Scientist: Which surface of the target does this binder cover?

Colleague: The target is a DUF2187 family protein from Bacillaceae, possibly just one domain of it. The binder, an antibody Fv, covers a strand near the C-terminus, a stretch near the N-terminus and an adjoining, partly hydrophobic face. Every structure and outcome here is a computed prediction, with no assay behind it.

Scientist: The target sequence is: MRRVRASIGNHILFKRNGHNILGYVVIVRQNSVVVKIRRDIAERLKYKNEFTVVNHNNYEIIIEKGTVA

The starting binder is: VH: QVQLVQSGAEVKKPGSSVKVSCKASGGTFRKFIISWVRQAPGQGLEWMGWILVINRYTNYAQKFQGRVIITADESSNTAYMELNSLKSEDTAVYYCAKGQLQRDKSLGVYYFDYEFIWGQGTMVTVSS VL: DIVLTQTPLSLPVSLGDQASISCRSSQSLLSSDGNNYLHWYLQKPGQSPKLLIYKASNRASGVPDRFSGSGSGTDFTLKISRVEAEDLGVYFCSQYRPLGPQTFGAGTKLELK

Predicted starting complex, target first:
Amino acid sequence: MRRVRASIGNHILFKRNGHNILGYVVIVRQNSVVVKIRRDIAERLKYKNEFTVVNHNNYEIIIEKGTVA
Amino acid sequence: QVQLVQSGAEVKKPGSSVKVSCKASGGTFRKFIISWVRQAPGQGLEWMGWILVINRYTNYAQKFQGRVIITADESSNTAYMELNSLKSEDTAVYYCAKGQLQRDKSLGVYYFDYEFIWGQGTMVTVSS
Amino acid sequence: DIVLTQTPLSLPVSLGDQASISCRSSQSLLSSDGNNYLHWYLQKPGQSPKLLIYKASNRASGVPDRFSGSGSGTDFTLKISRVEAEDLGVYFCSQYRPLGPQTFGAGTKLELK
């Protein structure tokens, strides 16, 4: 298994426009996840809402010990 | 081995503020989660908040929302907790504690360990 | 806010006794991922808390197998099958998930009779 995919309810870290962003996974798609980000960060990035899409290759997951299959 | 060294004891008057420092040595400070927890004399533990250093995200306990400010300075490897509008009930030992994040780059994960590394504590006394 | 209620607050024992400590949560700690985010710590006098059990039943590294955790939802138990002198101190339950808010129980003092 090369990379672990995030599940709904995981936190992920990803970069966008030079920012390190924490996202909360709400949807898992074939090639990506949809995450909720903090409102002030979404406003700073000029997003229309608190959700954004992150390709599975472009994030790292914060998980606890013993949760990786 | 990571160590956390906190600033010294303080005696404060009601209505004032205190800012406690927590200097990390070892490890990669940018990757730390720093929590602040207090313990009043003879009492249990009370969580105040945490900061994720890499992006400065904070989460504060509702009880302290509006009175607590948690910050981090990467240039000095130091986290800070400032508590405003002090009352006698704020007399306590204040601890910083580091959550562990271990990176596995090949799997694309950060492992969180529930074992914390604790600072030595800072006694803050609030009295007239 | 989640409230954790520990019982008893004081537990006098003799060495070699079994000990049982209860933690009750005001809200379910069972997440949709099937994990119970309830943890147990021991604080010895003059020391920082040390993790014993995470996610209700998993022993932390280096914790003897005489310690066990059980329970789900709102009711959790820490058991010590044979108390040793090094086990004396204050036991706290705590609830939290990574990057979430945290609360602690009031503590249970395990002490010699």

I'll number each chain sequentially and mark binder residues HC for heavy chain or LC for light chain. Unmarked residues belong to the target.

Suppose the first step introduces HC Asn55→Glu, Tyr57→Ile, Leu101→Ile and Gly108→Trp. HC Asn55 rests against target Asn20, and HC Tyr57 against Leu22, Arg38 and Ile41. HC Leu101 grazes Ile62, while HC Gly108 makes a backbone hydrogen bond with Ile61. What happens to binding?

Colleague: Predicted binding decreases, so the start remains the running best. The variant has no reliable pose. Tryptophan might crowd the backbone pairing at HC 108, but no substitution is isolated.

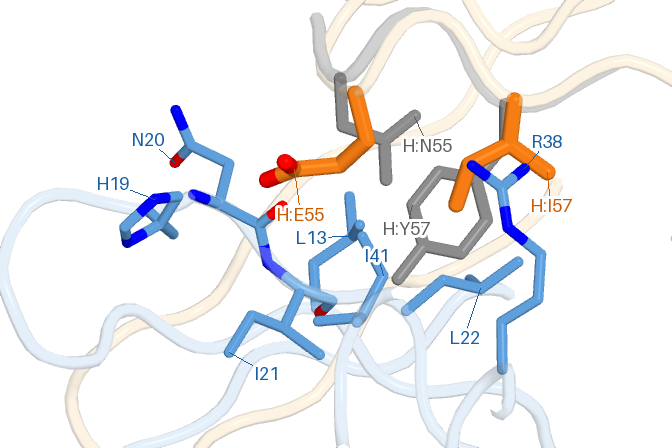
HC Tyr57→Ile and Asn55→Glu are overlaid on the earlier pose near target Asn20, Leu22 and Arg38, with old side chains gray, new ones orange and target residues blue. Only one of the repeated predictions is pictured each time, with dashes for its possible hydrogen bonds; the text follows the consensus of the predictions, so the two can differ.

Scientist: Do HC Tyr57→Asn, Leu101→Asn, Arg103→Trp and Gly108→Tyr strengthen binding? Besides the contacts just described, HC Arg103 has a salt bridge with target Glu60.

Colleague: No, predicted binding gets weaker, and the placement is uncertain. Tryptophan cannot keep that salt bridge, and the glycine again becomes bulky; either could contribute.

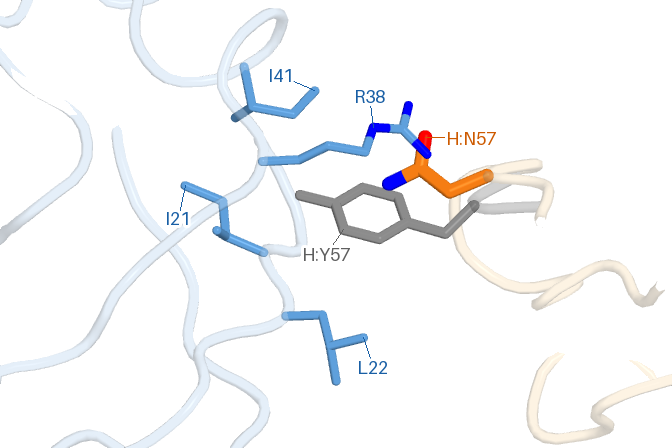
HC Tyr57→Asn is overlaid on the earlier pose beside target Leu22, Arg38 and Ile41.

Scientist: LC Leu99 nestles against target His11, Leu22 and Ile62. Would LC Leu99→Ser hurt the binder's grip?

Colleague: Yes, it is predicted to weaken binding. No dependable pose emerges, but serine is probably too small and polar to cover that hydrophobic patch.

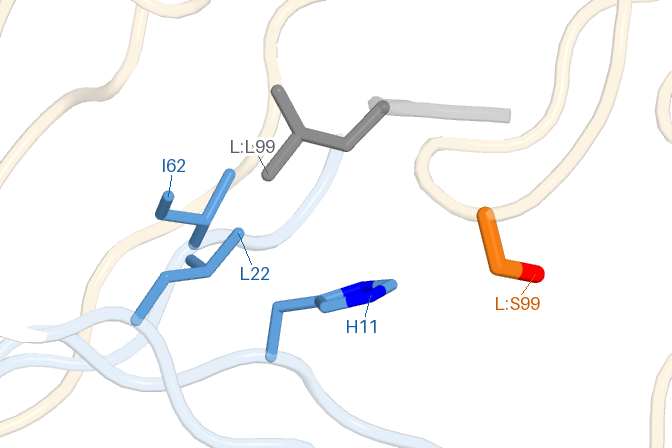
LC Leu99→Ser is overlaid on the earlier pose with target His11, Leu22 and Ile62.

Scientist: Next are HC Arg30→Lys and Leu101→Glu, with LC Tyr37→Phe and Tyr54→Arg. The HC residues brush target Asn20 and Ile62 respectively, LC Tyr37 lies against Glu64, and LC Tyr54 has no lasting contact. Is this variant worse than the running best?

Colleague: Yes, it is predicted to be worse. Its position on the target is unresolved, so contacts cannot explain why.

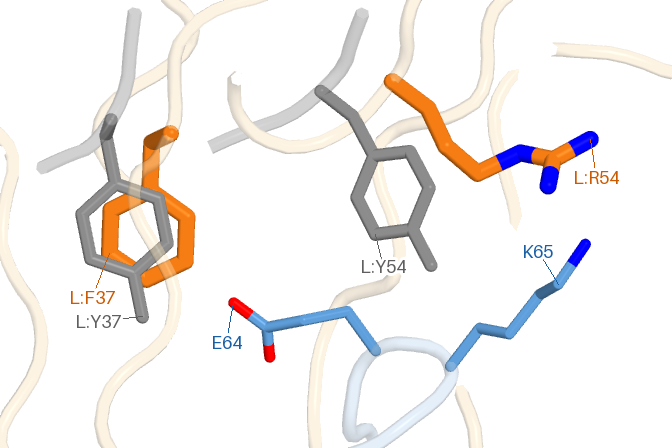
LC Tyr37→Phe and Tyr54→Arg are overlaid on the earlier pose near target Glu64 and Lys65.

Scientist: HC Lys105 only skims target Arg3. What happens with HC Lys105→Glu?

Colleague: Predicted binding decreases, with no trustworthy pose. That faint contact doesn't explain it, since an acid should suit arginine. The loop's wider charge balance may matter.

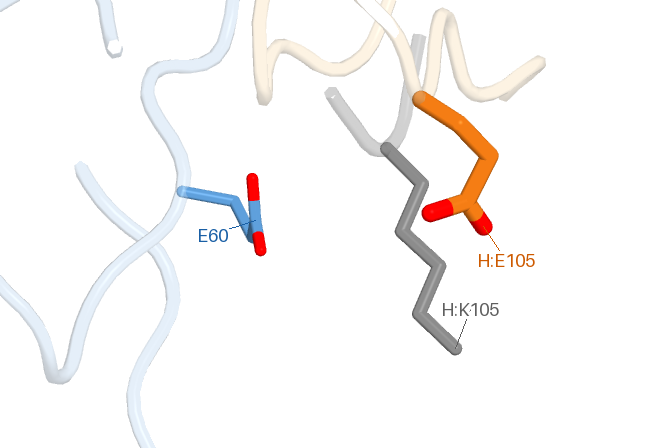
HC Lys105→Glu is shown with target Glu60.

Scientist: Do HC Tyr57→Trp and Val109→Ile, with LC Ser61→Arg and Leu99→Ile, strengthen binding? HC Val109 sits against target Val4, Ile61 and Ile63, and LC Ser61 has no regular partner. The others have the contacts I described.

Colleague: No, modelled binding gets weaker, and the pose is unreliable. Isoleucine's different branching might fit poorly at LC 99, but the effects can't be separated.

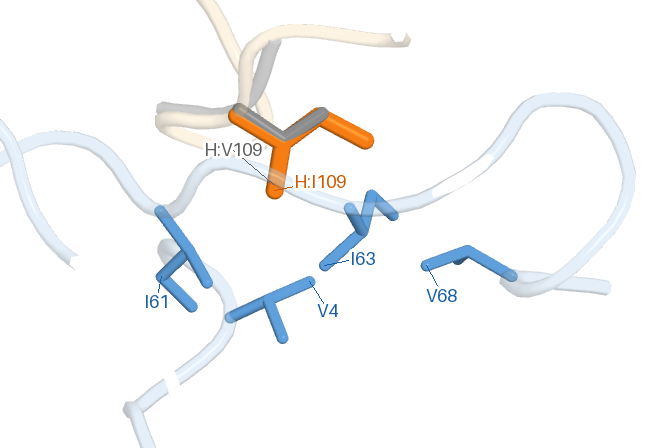
HC Val109→Ile is shown among target Val4, Ile61, Ile63 and Val68.

Scientist: Would HC Tyr57→Val and Val109→Thr, with LC Tyr37→Phe and Lys55→Arg, hurt the grip? The new position, LC Lys55, lightly touches target Glu64, Lys65 and Thr67.

Colleague: Yes, weaker binding is expected, again without a settled pose. One possible cost is threonine's hydroxyl among the hydrophobic target residues around HC 109.

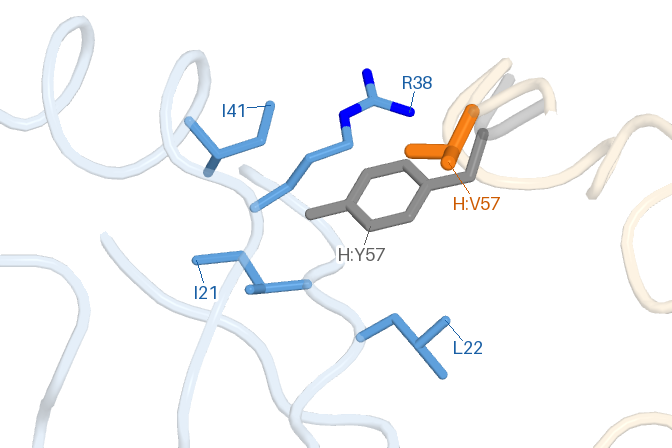
HC Tyr57→Val is overlaid on the earlier pose beside target Leu22, Arg38 and Ile41.

Scientist: Take HC Asn55→Asp, Leu101→Ser, Tyr111→Leu and Tyr114→Asp. The tyrosines lean on target Ile63 and Glu64 respectively. Is that worse than the running best?

Colleague: Yes, the prediction is worse, so the start still stands. The pose is doubtful, though an aspartate at HC 114 could repel target Glu64.

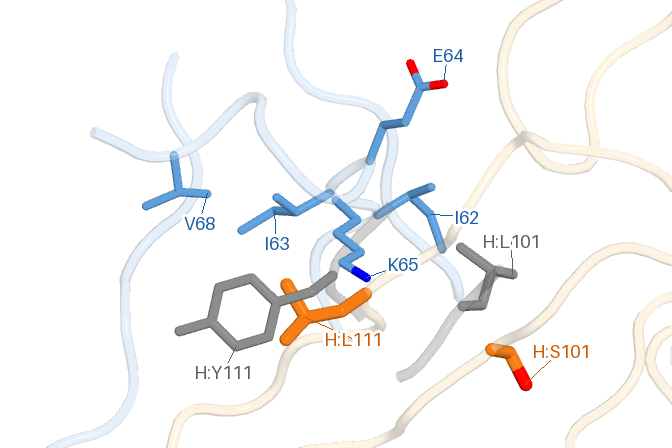
HC Tyr111→Leu and Leu101→Ser are shown near target Ile62, Ile63 and Glu64.

Scientist: Suppose we introduce only HC Asn55→Ala, where the asparagine rests against target Asn20. What happens?

Colleague: Predicted binding increases greatly, and this becomes the running best. Alanine just brushes target Leu13, Asn20 and Leu22. Meanwhile HC Tyr57 loses contact with Ile41, and HC Val109 with Ile61. Added contact doesn't explain the gain; perhaps a small nonpolar side chain lets the loop settle without burying a polar amide.

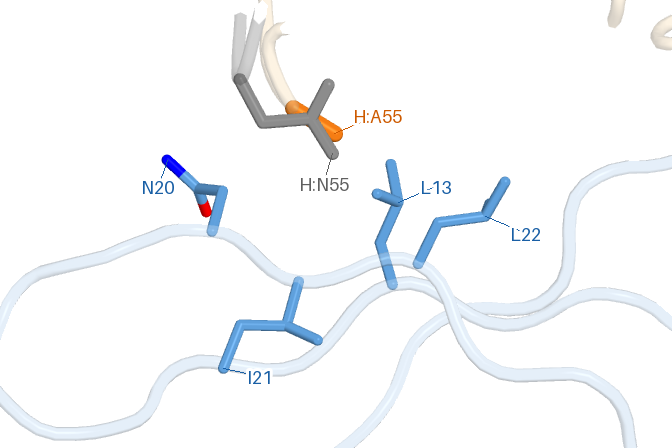
HC Asn55→Ala is shown beside target Leu13, Asn20 and Leu22.

Scientist: HC Tyr57 now lies against target Leu22 and Arg38. Does HC Tyr57→Asp strengthen binding?

Colleague: No, predicted binding stays about the same, so tyrosine stays. Aspartate still touches Leu22 and forms a salt bridge with Arg38, while HC Leu52 gains contact with Leu22. Those gains may simply offset losing the ring.

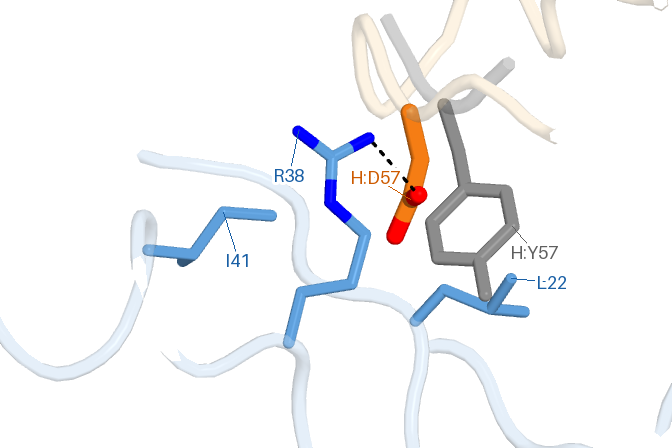
HC Tyr57→Asp is shown with target Leu22, Arg38 and Ile41.

Scientist: Would HC Tyr57→Trp, Thr58→Ile, Leu107→Trp and Phe112→Leu hurt the grip? HC Thr58 grazes target Arg38. HC Leu107 touches Met1 and Val4, bonding to Val4's backbone, and HC Phe112 makes backbone hydrogen bonds with Ile63 and Lys65.

Colleague: Yes, predicted binding weakens sharply. Contacts at HC 57 and 58 persist. HC Trp107 keeps Val4 and trades Met1 for Arg2 and Val68, but HC Leu112 loses the bond to Lys65. Fraying of that backbone pairing may outweigh the extra packing.

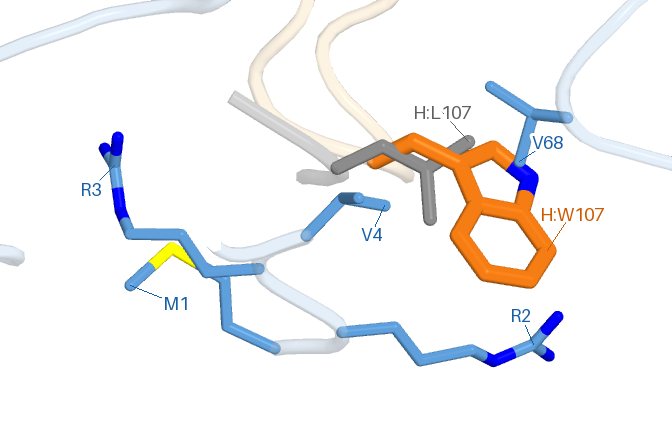
HC Leu107→Trp is shown near target Met1, Arg2, Val4 and Val68.

Scientist: Consider HC Gln102→Glu, Leu107→Arg and Val109→Ile, with LC Tyr37→His. HC Gln102 has no stable contact, HC Leu107 holds target Met1 and Val4, HC Val109 meets Val4 and Ile63, and LC Tyr37 meets Glu64. Is this worse than the running best?

Colleague: No, it's predicted to be better, and all four carry forward. HC Arg107 keeps Val4 and its backbone bond, HC Ile109 keeps its hydrophobic partners, and HC Glu102 has no steady partner here. LC His37 and HC Tyr114 now hydrogen-bond to Glu64, and HC Asp113 settles against Lys65. Satisfying that carboxylate plausibly helps, though the credit belongs to the set.

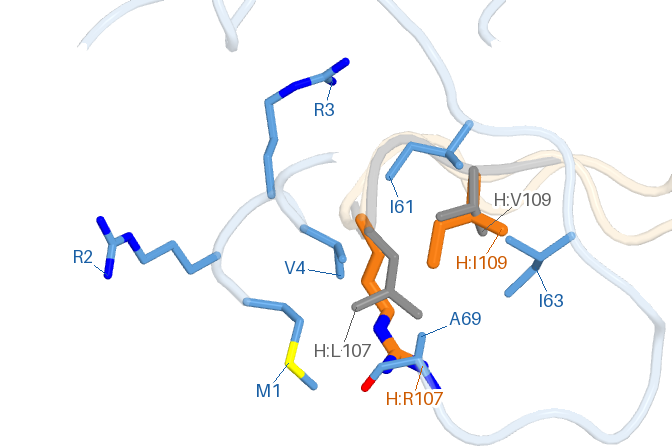
HC Leu107→Arg and Val109→Ile are shown near target Val4, Ile61 and Ile63.

Scientist: What happens with HC Ile54→Phe, Ala55→Trp and Arg107→Tyr, plus LC His37→Pro? HC Ile54 rests on target Leu13 and Asn20, and the others have the contacts you described.

Colleague: Predicted binding falls steeply. HC Trp55 takes up Leu13 and Asn20 while HC Phe54 loses them, suggesting crowding. HC Tyr107 touches Val4 without the backbone bond, and LC Pro37 lets go of Glu64. Any of these could contribute.

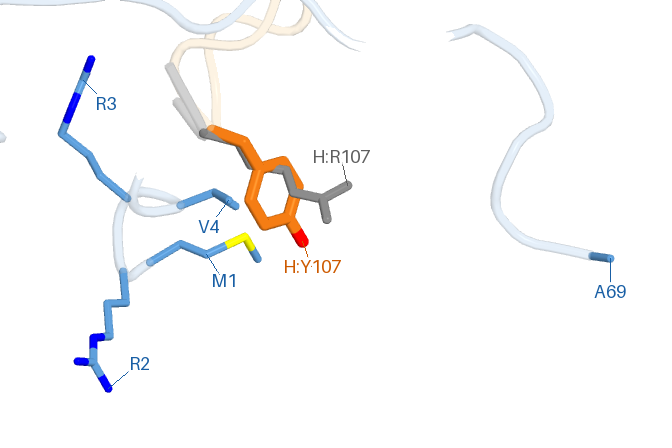
HC Arg107→Tyr is shown near target Met1, Arg3 and Val4.

Scientist: HC Phe112 pairs with the backbone of target Ile63 and Lys65. Does HC Phe112→Tyr strengthen binding?

Colleague: No, computed binding stays about the same, and phenylalanine is kept. Both bonds persist. The hydroxyl probably matters little because this position binds through its main chain.

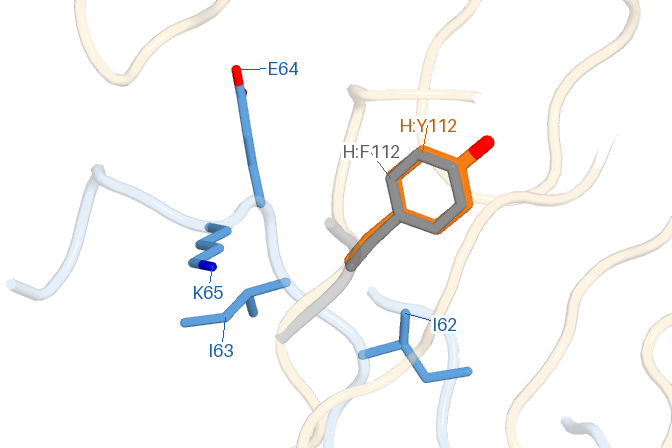
HC Phe112→Tyr is shown alongside target Ile63, Glu64 and Lys65.

Scientist: Would HC Arg107→Asn, Gly108→Tyr, Tyr110→Pro and Tyr114→Lys hurt the grip? HC 107, 108 and 114 hydrogen-bond to target Val4, Ile61 and Glu64 respectively. HC Tyr110 covers Leu13, Glu60 and Ile62 and pairs with the backbone of Ile61 and Ile63.

Colleague: Yes, predicted binding is far weaker. The pose shifts and all those hydrogen bonds vanish, as does the salt bridge between HC Asp113 and Lys65. HC Pro110 retains only Ile62, and HC Tyr108 skims Glu60. Proline lacks the backbone NH needed for strand pairing, making it a likely contributor.

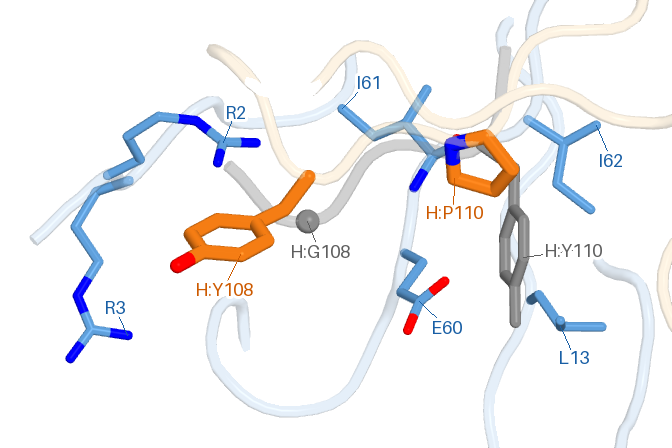
HC Tyr110→Pro and Gly108→Tyr are shown near target Leu13, Glu60, Ile61 and Ile62.

Scientist: Now take HC Arg107→Leu, Tyr110→Ile and Asp113→Thr, with LC Pro98→Leu. HC Asp113 has that salt bridge, and LC Pro98 sits against target Glu64. Is this worse than the running best?

Colleague: Yes, it's predicted to be worse. HC Leu107 and Ile110 keep their partners, and LC Leu98 adds Ile62 and Ile63. However, LC Leu99 loses Ile62, HC Thr113 only brushes Lys65 and its neighbors, and LC Lys55 loses a hydrogen bond to Lys65's backbone. The larger LC 98 may displace its neighbor, or the looser hold on Lys65 may matter.

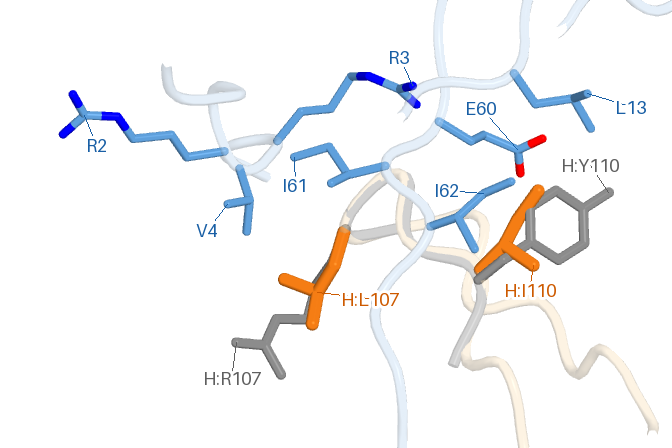
HC Tyr110→Ile and Arg107→Leu are shown near target Val4, Leu13, Glu60 and Ile62.

Scientist: Suppose we introduce HC Arg56→Ser, Tyr57→Asp, Asp113→Leu and Tyr114→Trp. HC Arg56 has no steady contact, HC Tyr57 meets target Leu22 and Arg38, HC Asp113 pairs with Lys65, and HC Tyr114 bonds to Glu64. What happens?

Colleague: Predicted binding increases, giving a new running best. HC Asp57 forms a salt bridge with Arg38, which HC Ser56 grazes, and HC Leu52 gains Leu22. HC Leu113 lies along Lys65 without the salt bridge, while HC Trp114 keeps both packing and a hydrogen bond with Glu64. Aspartate alone made little difference earlier, so removing the neighboring positive charge may help it, or the gain may come from HC 113 and 114.

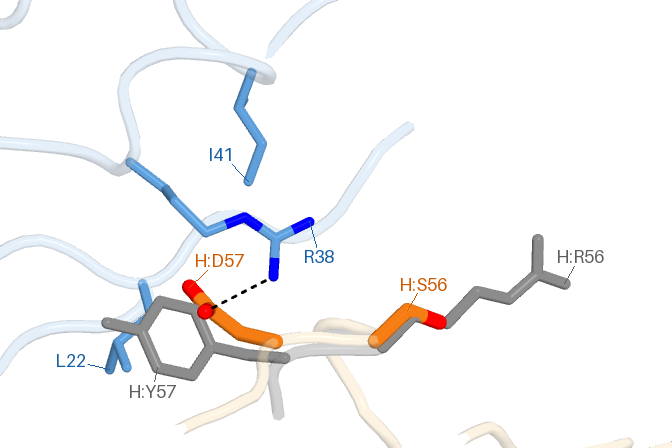
HC Tyr57→Asp and Arg56→Ser are shown near target Leu22, Arg38 and Ile41.

Scientist: Which design is best overall?

Colleague: That last one, with a confidently modelled interface and far better predicted binding than the start. It carries HC Ala55, Ser56, Asp57, Glu102, Arg107, Ile109, Leu113 and Trp114, plus LC His37.

Its sequence is: VH: QVQLVQSGAEVKKPGSSVKVSCKASGGTFRKFIISWVRQAPGQGLEWMGWILVIASDTNYAQKFQGRVIITADESSNTAYMELNSLKSEDTAVYYCAKGQLERDKSRGIYYFLWEFIWGQGTMVTVSS VL: DIVLTQTPLSLPVSLGDQASISCRSSQSLLSSDGNNHLHWYLQKPGQSPKLLIYKASNRASGVPDRFSGSGSGTDFTLKISRVEAEDLGVYFCSQYRPLGPQTFGAGTKLELK

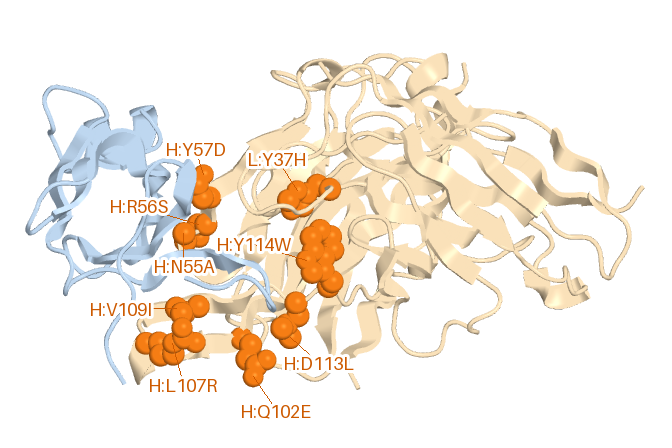
The final complex shows the target in pale blue, the binder in pale orange and side chains changed from the start as orange spheres.

Scientist: So what does this target want from a binder?

Colleague: The predictions favor a heavy-chain CDR3 that pairs like a strand: HC 107 with target Val4, and HC Gly108, Tyr110 and Phe112 with Ile61, Ile63 and Lys65. They also favor hydrophobic cover, with HC Ile109 against Val4 and Ile63, HC Ile54 against Leu13, and LC Leu99 against His11, Leu22 and Ile62. The clearest single gain is the small alanine at HC 55.

The target's charges find complementary partners in the final model. Glu64 takes hydrogen bonds from LC His37 and HC Trp114 and a salt bridge from LC Lys55. Glu60 pairs with HC Arg103, Lys65 with HC Glu102, and Arg38 with HC Asp57, although none of these is shown to help on its own.

The predictions argue against serine at LC 99 and glutamate at HC 105. More tentatively, since these appear only in combinations, they disfavor bulky rings at HC 54, 55, 107 and 108, and proline at HC 110 or LC 37.